The binder covered a surface made of one target helix, the short strand beside it and the neighbouring loops, with a largely hydrophobic centre and charged side chains along one rim. The target was the cyclic-phosphate processing Receiver domain-containing protein. All structures and outcomes here were computed, and no affinity measurement backs any of them.

Target sequence: MKMAREYKIWVDDERPKPDDSWTPMKNSTVAILLLKALKRRGLVPRAISLDHDLGGDDTARAVVLWMCENEFWPTEVYVHTANPVGRDWLVGMVDRYGPGVTR

Starting binder, a helical minibinder of 81 residues: GWKQEAKKFATVEEGRRYVIRTRKAYPIALKMAVAAIRAKKNWSEEQKAELIRMVTEALHQVWREFPLLLEEVKRNVARRQ

The binder's second helix ran across target T29, V30 and L33 and on to the strand at T23 to M25. Its third helix covered target A37 and formed salt bridges with R40 and R41, while its first supplied salt bridges to target K36 and E69. Each mutant was made from, and compared with, the best design so far, called the baseline.

## Mutant 1: A29F

A29F, in the binder's second helix, sharply decreased predicted affinity. The alanine had rested against target L33 in the middle of the interface, and with phenylalanine there the binder could no longer be placed reliably. A hydrophobic ring suits such a patch chemically, so the likely problem was its size in a spot where the two helices ran close together.

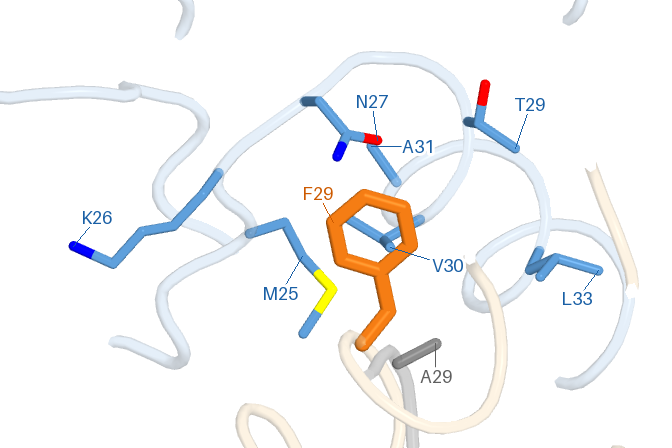
A29F laid onto the baseline pose near target T29, V30 and L33, with the old side chain in gray, the new one in orange and target residues in blue. In every panel, a dashed line is a polar contact in that particular model; the text counts only contacts that most of the models share.

## Mutant 2: A39Q

Predicted affinity was essentially unchanged by A39Q, at the end of the second helix. Alanine had only grazed target D20, whereas glutamine reached target K17 with a hydrogen bond. A bond at the edge of an interface competes with water, which may explain why it brought no clear gain. The substitution was not kept.

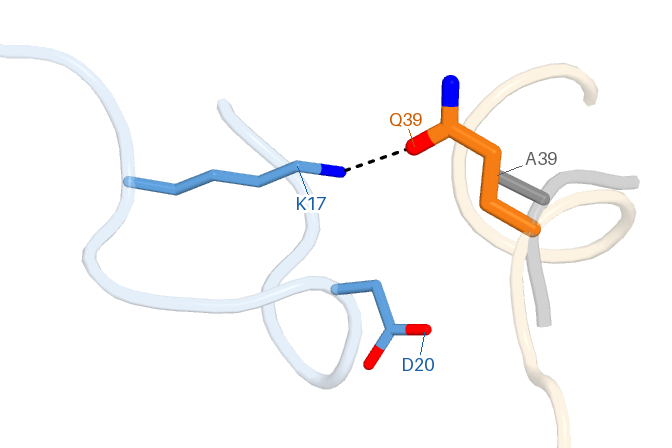
A39Q with target K17 and D20.

## Mutant 3: V55Y

In the third helix, V55Y caused a large decrease in predicted affinity. Valine had made marginal contact with target L34, and the tyrosine mutant had no well-defined binding mode. Light contact need not mean spare room, and the space here was probably too small for an aromatic ring.

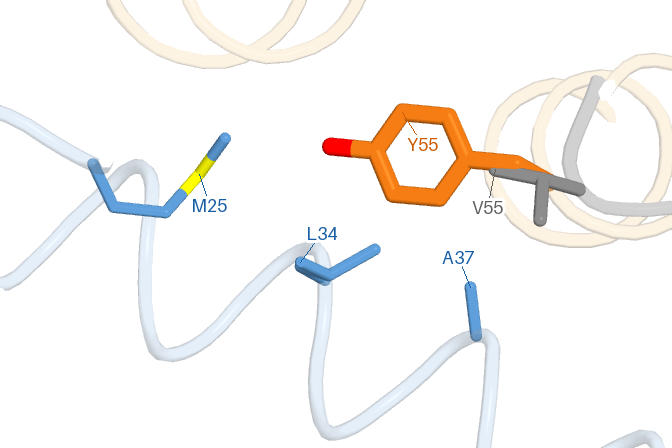
V55Y laid onto the baseline pose, with target M25, L34 and A37.

## Mutant 4: K8R

K8R, in the first helix, decreased predicted affinity steeply. The lysine had formed a salt bridge with target E69, but the arginine mutant yielded no trustworthy complex. Arginine keeps the positive charge and can ordinarily pair with glutamate, so the contacts do not explain a loss this large.

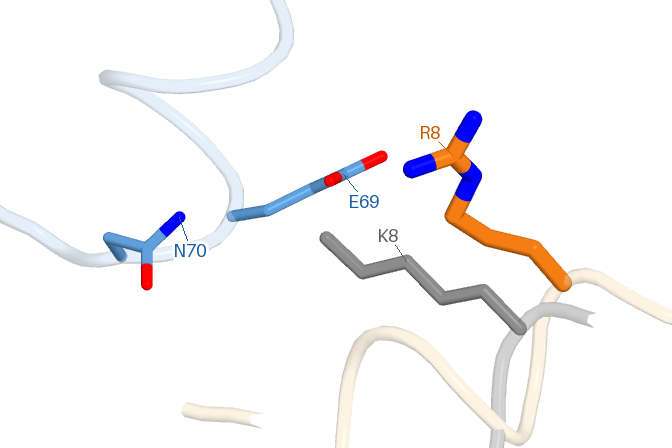
K8R with target E69 and N70.

## Mutant 5: A29Y

With A29Y, predicted affinity decreased, though less than with phenylalanine. The binder shifted, and tyrosine lay against target N27, T29 and V30 instead of alanine's partner, L33. New contacts appeared, including binder Y26 against target T29, but binder E5 and Y18 lost their bonds to target K36, and binder R21 lost its bond to T29. Both aromatic mutants suggest that the original arrangement had no room for a ring here.

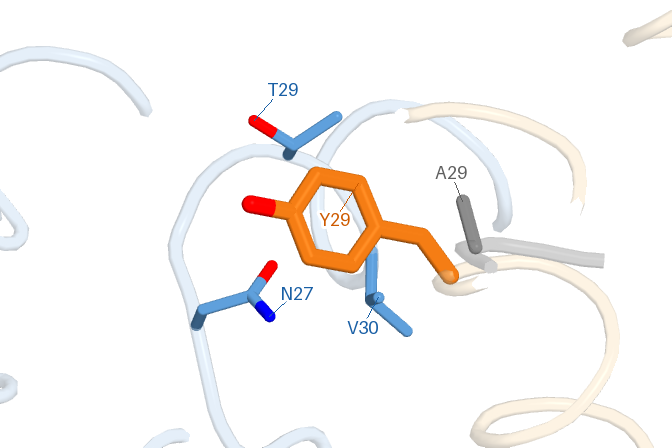
A29Y with target N27, T29 and V30, the baseline binder laid onto the new pose.

## Mutant 6: A36I

A large decrease in predicted affinity followed A36I, late in the second helix. Alanine had sat against T23 on the target's strand, and no dependable placement emerged with isoleucine. Branching close to the backbone may have held the helix away from a strand that a methyl group could approach closely.

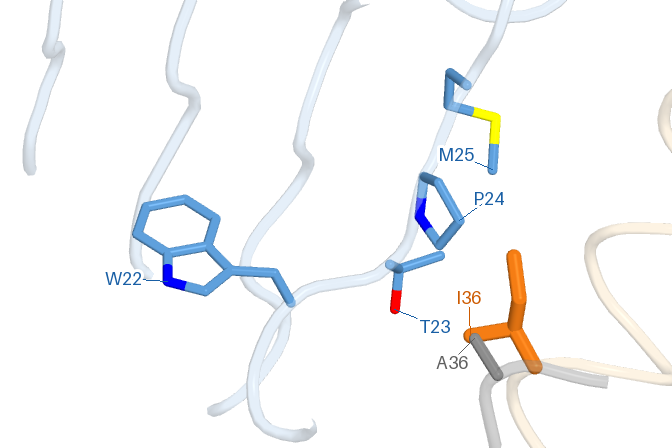
A36I with target W22, T23, P24 and M25.

## Mutant 7: Q47I

Q47I, near the start of the third helix, decreased predicted affinity. Both glutamine and isoleucine lay against target M3, so the contacts offer no clear cause. Giving that methionine a more hydrophobic neighbour was not enough to help.

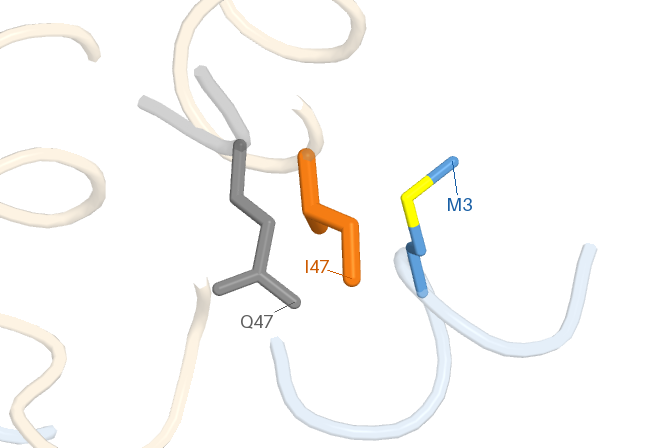
Q47I with target M3.

## Mutant 8: A25S

Predicted affinity decreased with A25S in the second helix. Alanine had nestled against target T29 and V30, while serine only brushed T29. The binder moved, bringing its Y26 onto target T29 and L33 and its A29 onto T29, but losing the same three polar links to target K36 and T29 as in A29Y. The hydroxyl was probably a poor match for a snug site lined by methyl groups.

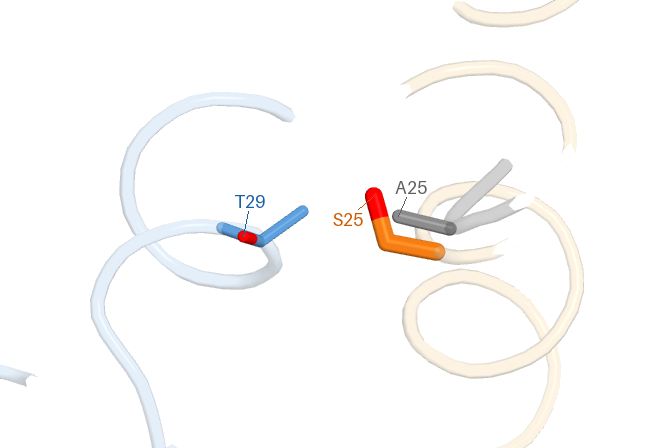
A25S with target T29, the baseline binder laid onto the new pose.

## Mutant 9: R21E

The charge reversal R21E, in the second helix, decreased predicted affinity. Arginine had hydrogen-bonded to target T29, which glutamate scarcely reached. Since threonine is uncharged, the shorter reach and the missing bond are a simpler explanation than repulsion from that partner.

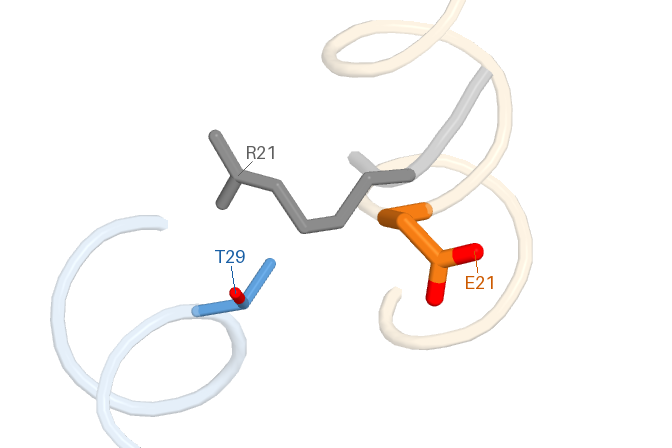
R21E with target T29.

## Mutant 10: Y18Q

Y18Q, a turn earlier in the same helix, greatly decreased predicted affinity. Tyrosine had made a hydrogen bond to target K36, and the glutamine mutant's position on the target was uncertain. Glutamine can also accept a bond from lysine, so the ring's length and rigidity probably mattered, perhaps along with its packing within the binder.

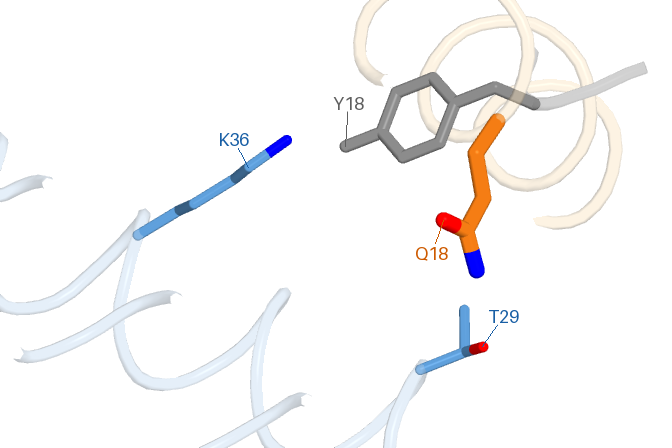
Y18Q laid onto the baseline pose, with target T29 and K36.

## Mutant 11: L59V

Shortening a third-helix side chain with L59V decreased predicted affinity. Leucine had covered target L33 and A37, whereas valine gave no convincing bound arrangement. Valine is still hydrophobic, but it likely fell short of this patch, and it is also less comfortable in a helix.

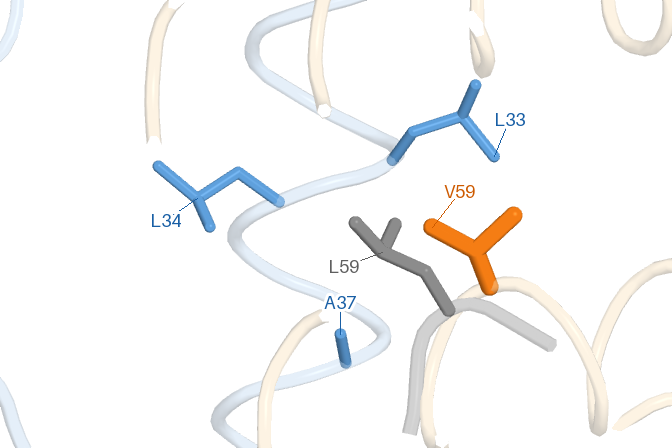
L59V laid onto the baseline pose, with target L33, L34 and A37.

## Mutant 12: R21V

R21V brought a decrease in predicted affinity. Valine's side chain cannot replace arginine's hydrogen bond to target T29, and the modelled complex was too uncertain to assign new contacts. As with glutamate, losing a long hydrogen-bond donor is a plausible cause.

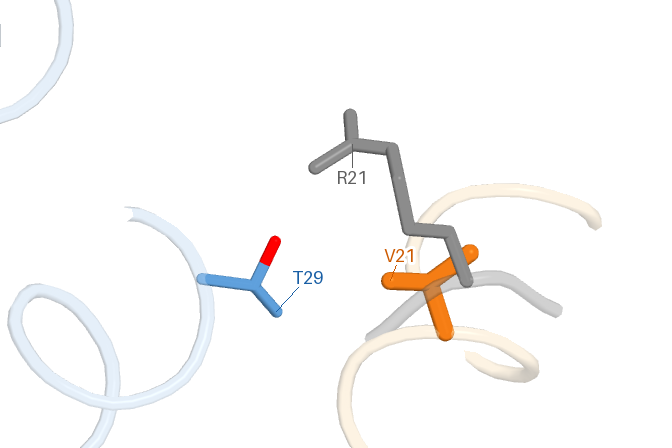
R21V with target T29.

## Mutant 13: R21S

Predicted affinity also decreased with R21S. Serine carries a hydroxyl, yet it made only glancing contact with target T29 in place of arginine's hydrogen bond. Acidic, hydrophobic and small polar replacements had now all lost ground, suggesting that this position needed reach as well as the ability to bond.

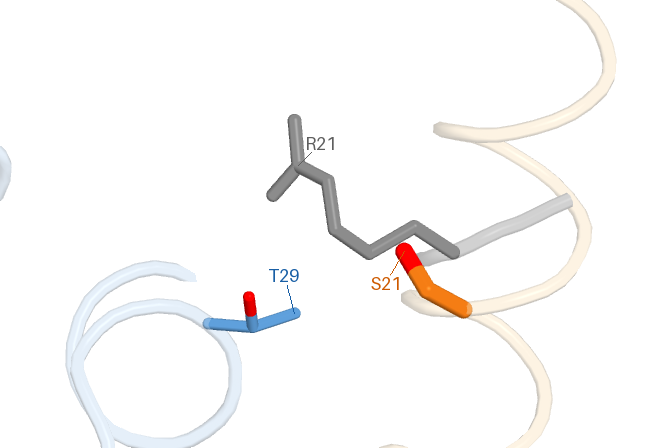
R21S with target T29.

## Mutant 14: Y26W

Y26W, in the second helix, increased predicted affinity and became the new baseline. Tyrosine had hardly met target L33, while tryptophan settled against it. Farther away, binder K40 gained a hydrogen bond to the backbone of target E6. The broader ring probably covered more of the leucine from a position that, unlike binder position 29, already accommodated an aromatic side chain.

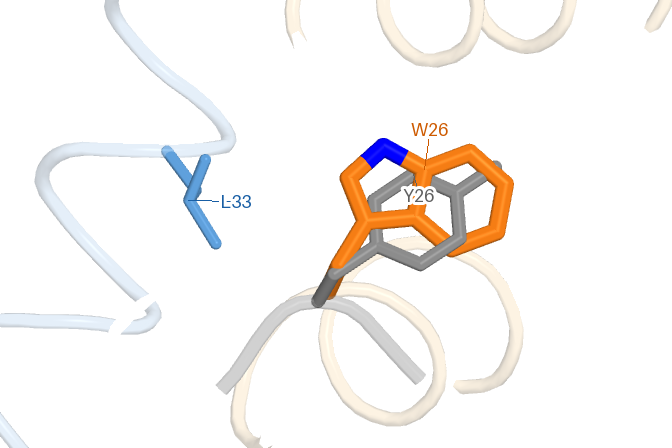
Y26W with target L33.

## Mutant 15: A33G

On the Y26W baseline, the second-helix substitution A33G decreased predicted affinity markedly. The alanine had lightly touched target Y7, T23, M25 and L34, and the glycine mutant could not be positioned with any certainty. Removing the methyl may have left a cavity among those residues, loosened the binder's helix, or both.

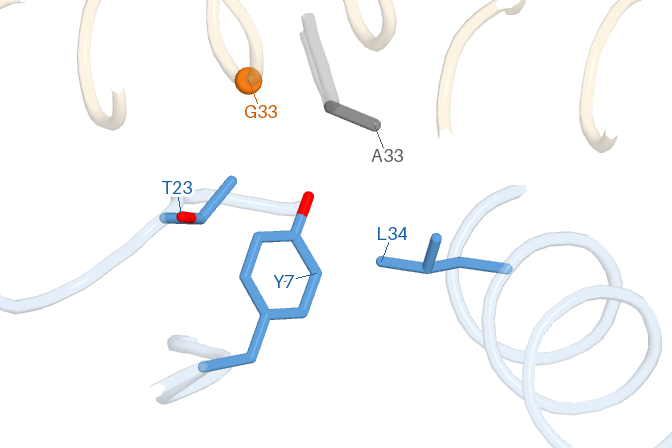
A33G with target Y7, T23 and L34.

## Mutant 16: V62I

V62I, in the third helix of the Y26W baseline, produced a large increase in predicted affinity and was kept. Valine had lain against target K36 and R40, and isoleucine retained both while also reaching A37. Next door, binder Q61 gained a hydrogen bond to target R40. The extra carbon seems to have filled space between the small alanine and the aliphatic stems of the two basic residues.

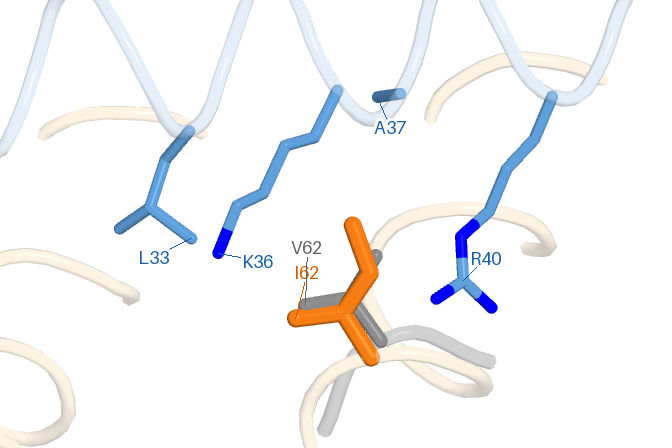
V62I with target L33, K36, A37 and R40.

## The final design

The best design carried Y26W and V62I, and its predicted affinity was far above that of the starting binder, with a confidently modelled interface.

Final sequence: GWKQEAKKFATVEEGRRYVIRTRKAWPIALKMAVAAIRAKKNWSEEQKAELIRMVTEALHQIWREFPLLLEEVKRNVARRQ

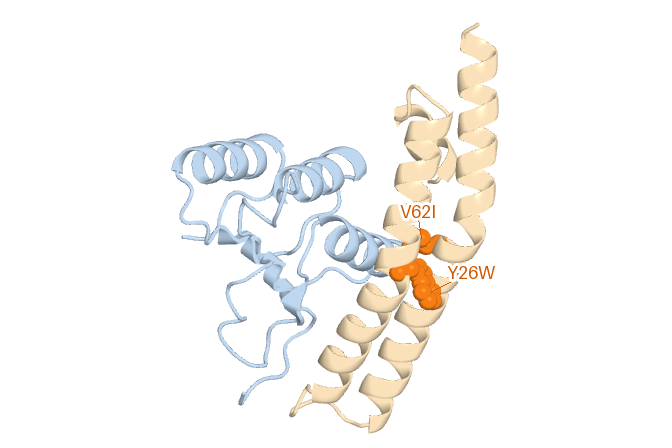
The final complex, with the target in pale blue, the binder in pale orange and the side chains from Y26W and V62I as orange spheres.

## What this target wants

The predictions favored close hydrophobic coverage of target L33 and A37, supplied by tryptophan at binder position 26, leucine at 59 and isoleucine at 62. Both gains came from modestly enlarging a side chain while keeping its character. Where the second helix lay against the target, at binder positions 25, 29, 33 and 36, alanine was preferred to every replacement tried.

Around that centre, the predictions favored long side chains with polar tips: binder K8 for target E69, Y18 for target K36 and R21 for target T29. Binder E5, E57 and E65 paired with target K36, R41 and R40, respectively, although those positions were never varied.

The changes to avoid, by these predictions, were aromatic rings at binder positions 29 and 55, isoleucine at 36 or 47, a hydroxyl at 25, glycine at 33, shorter side chains at 18, 21 and 59, and even arginine in place of lysine at 8.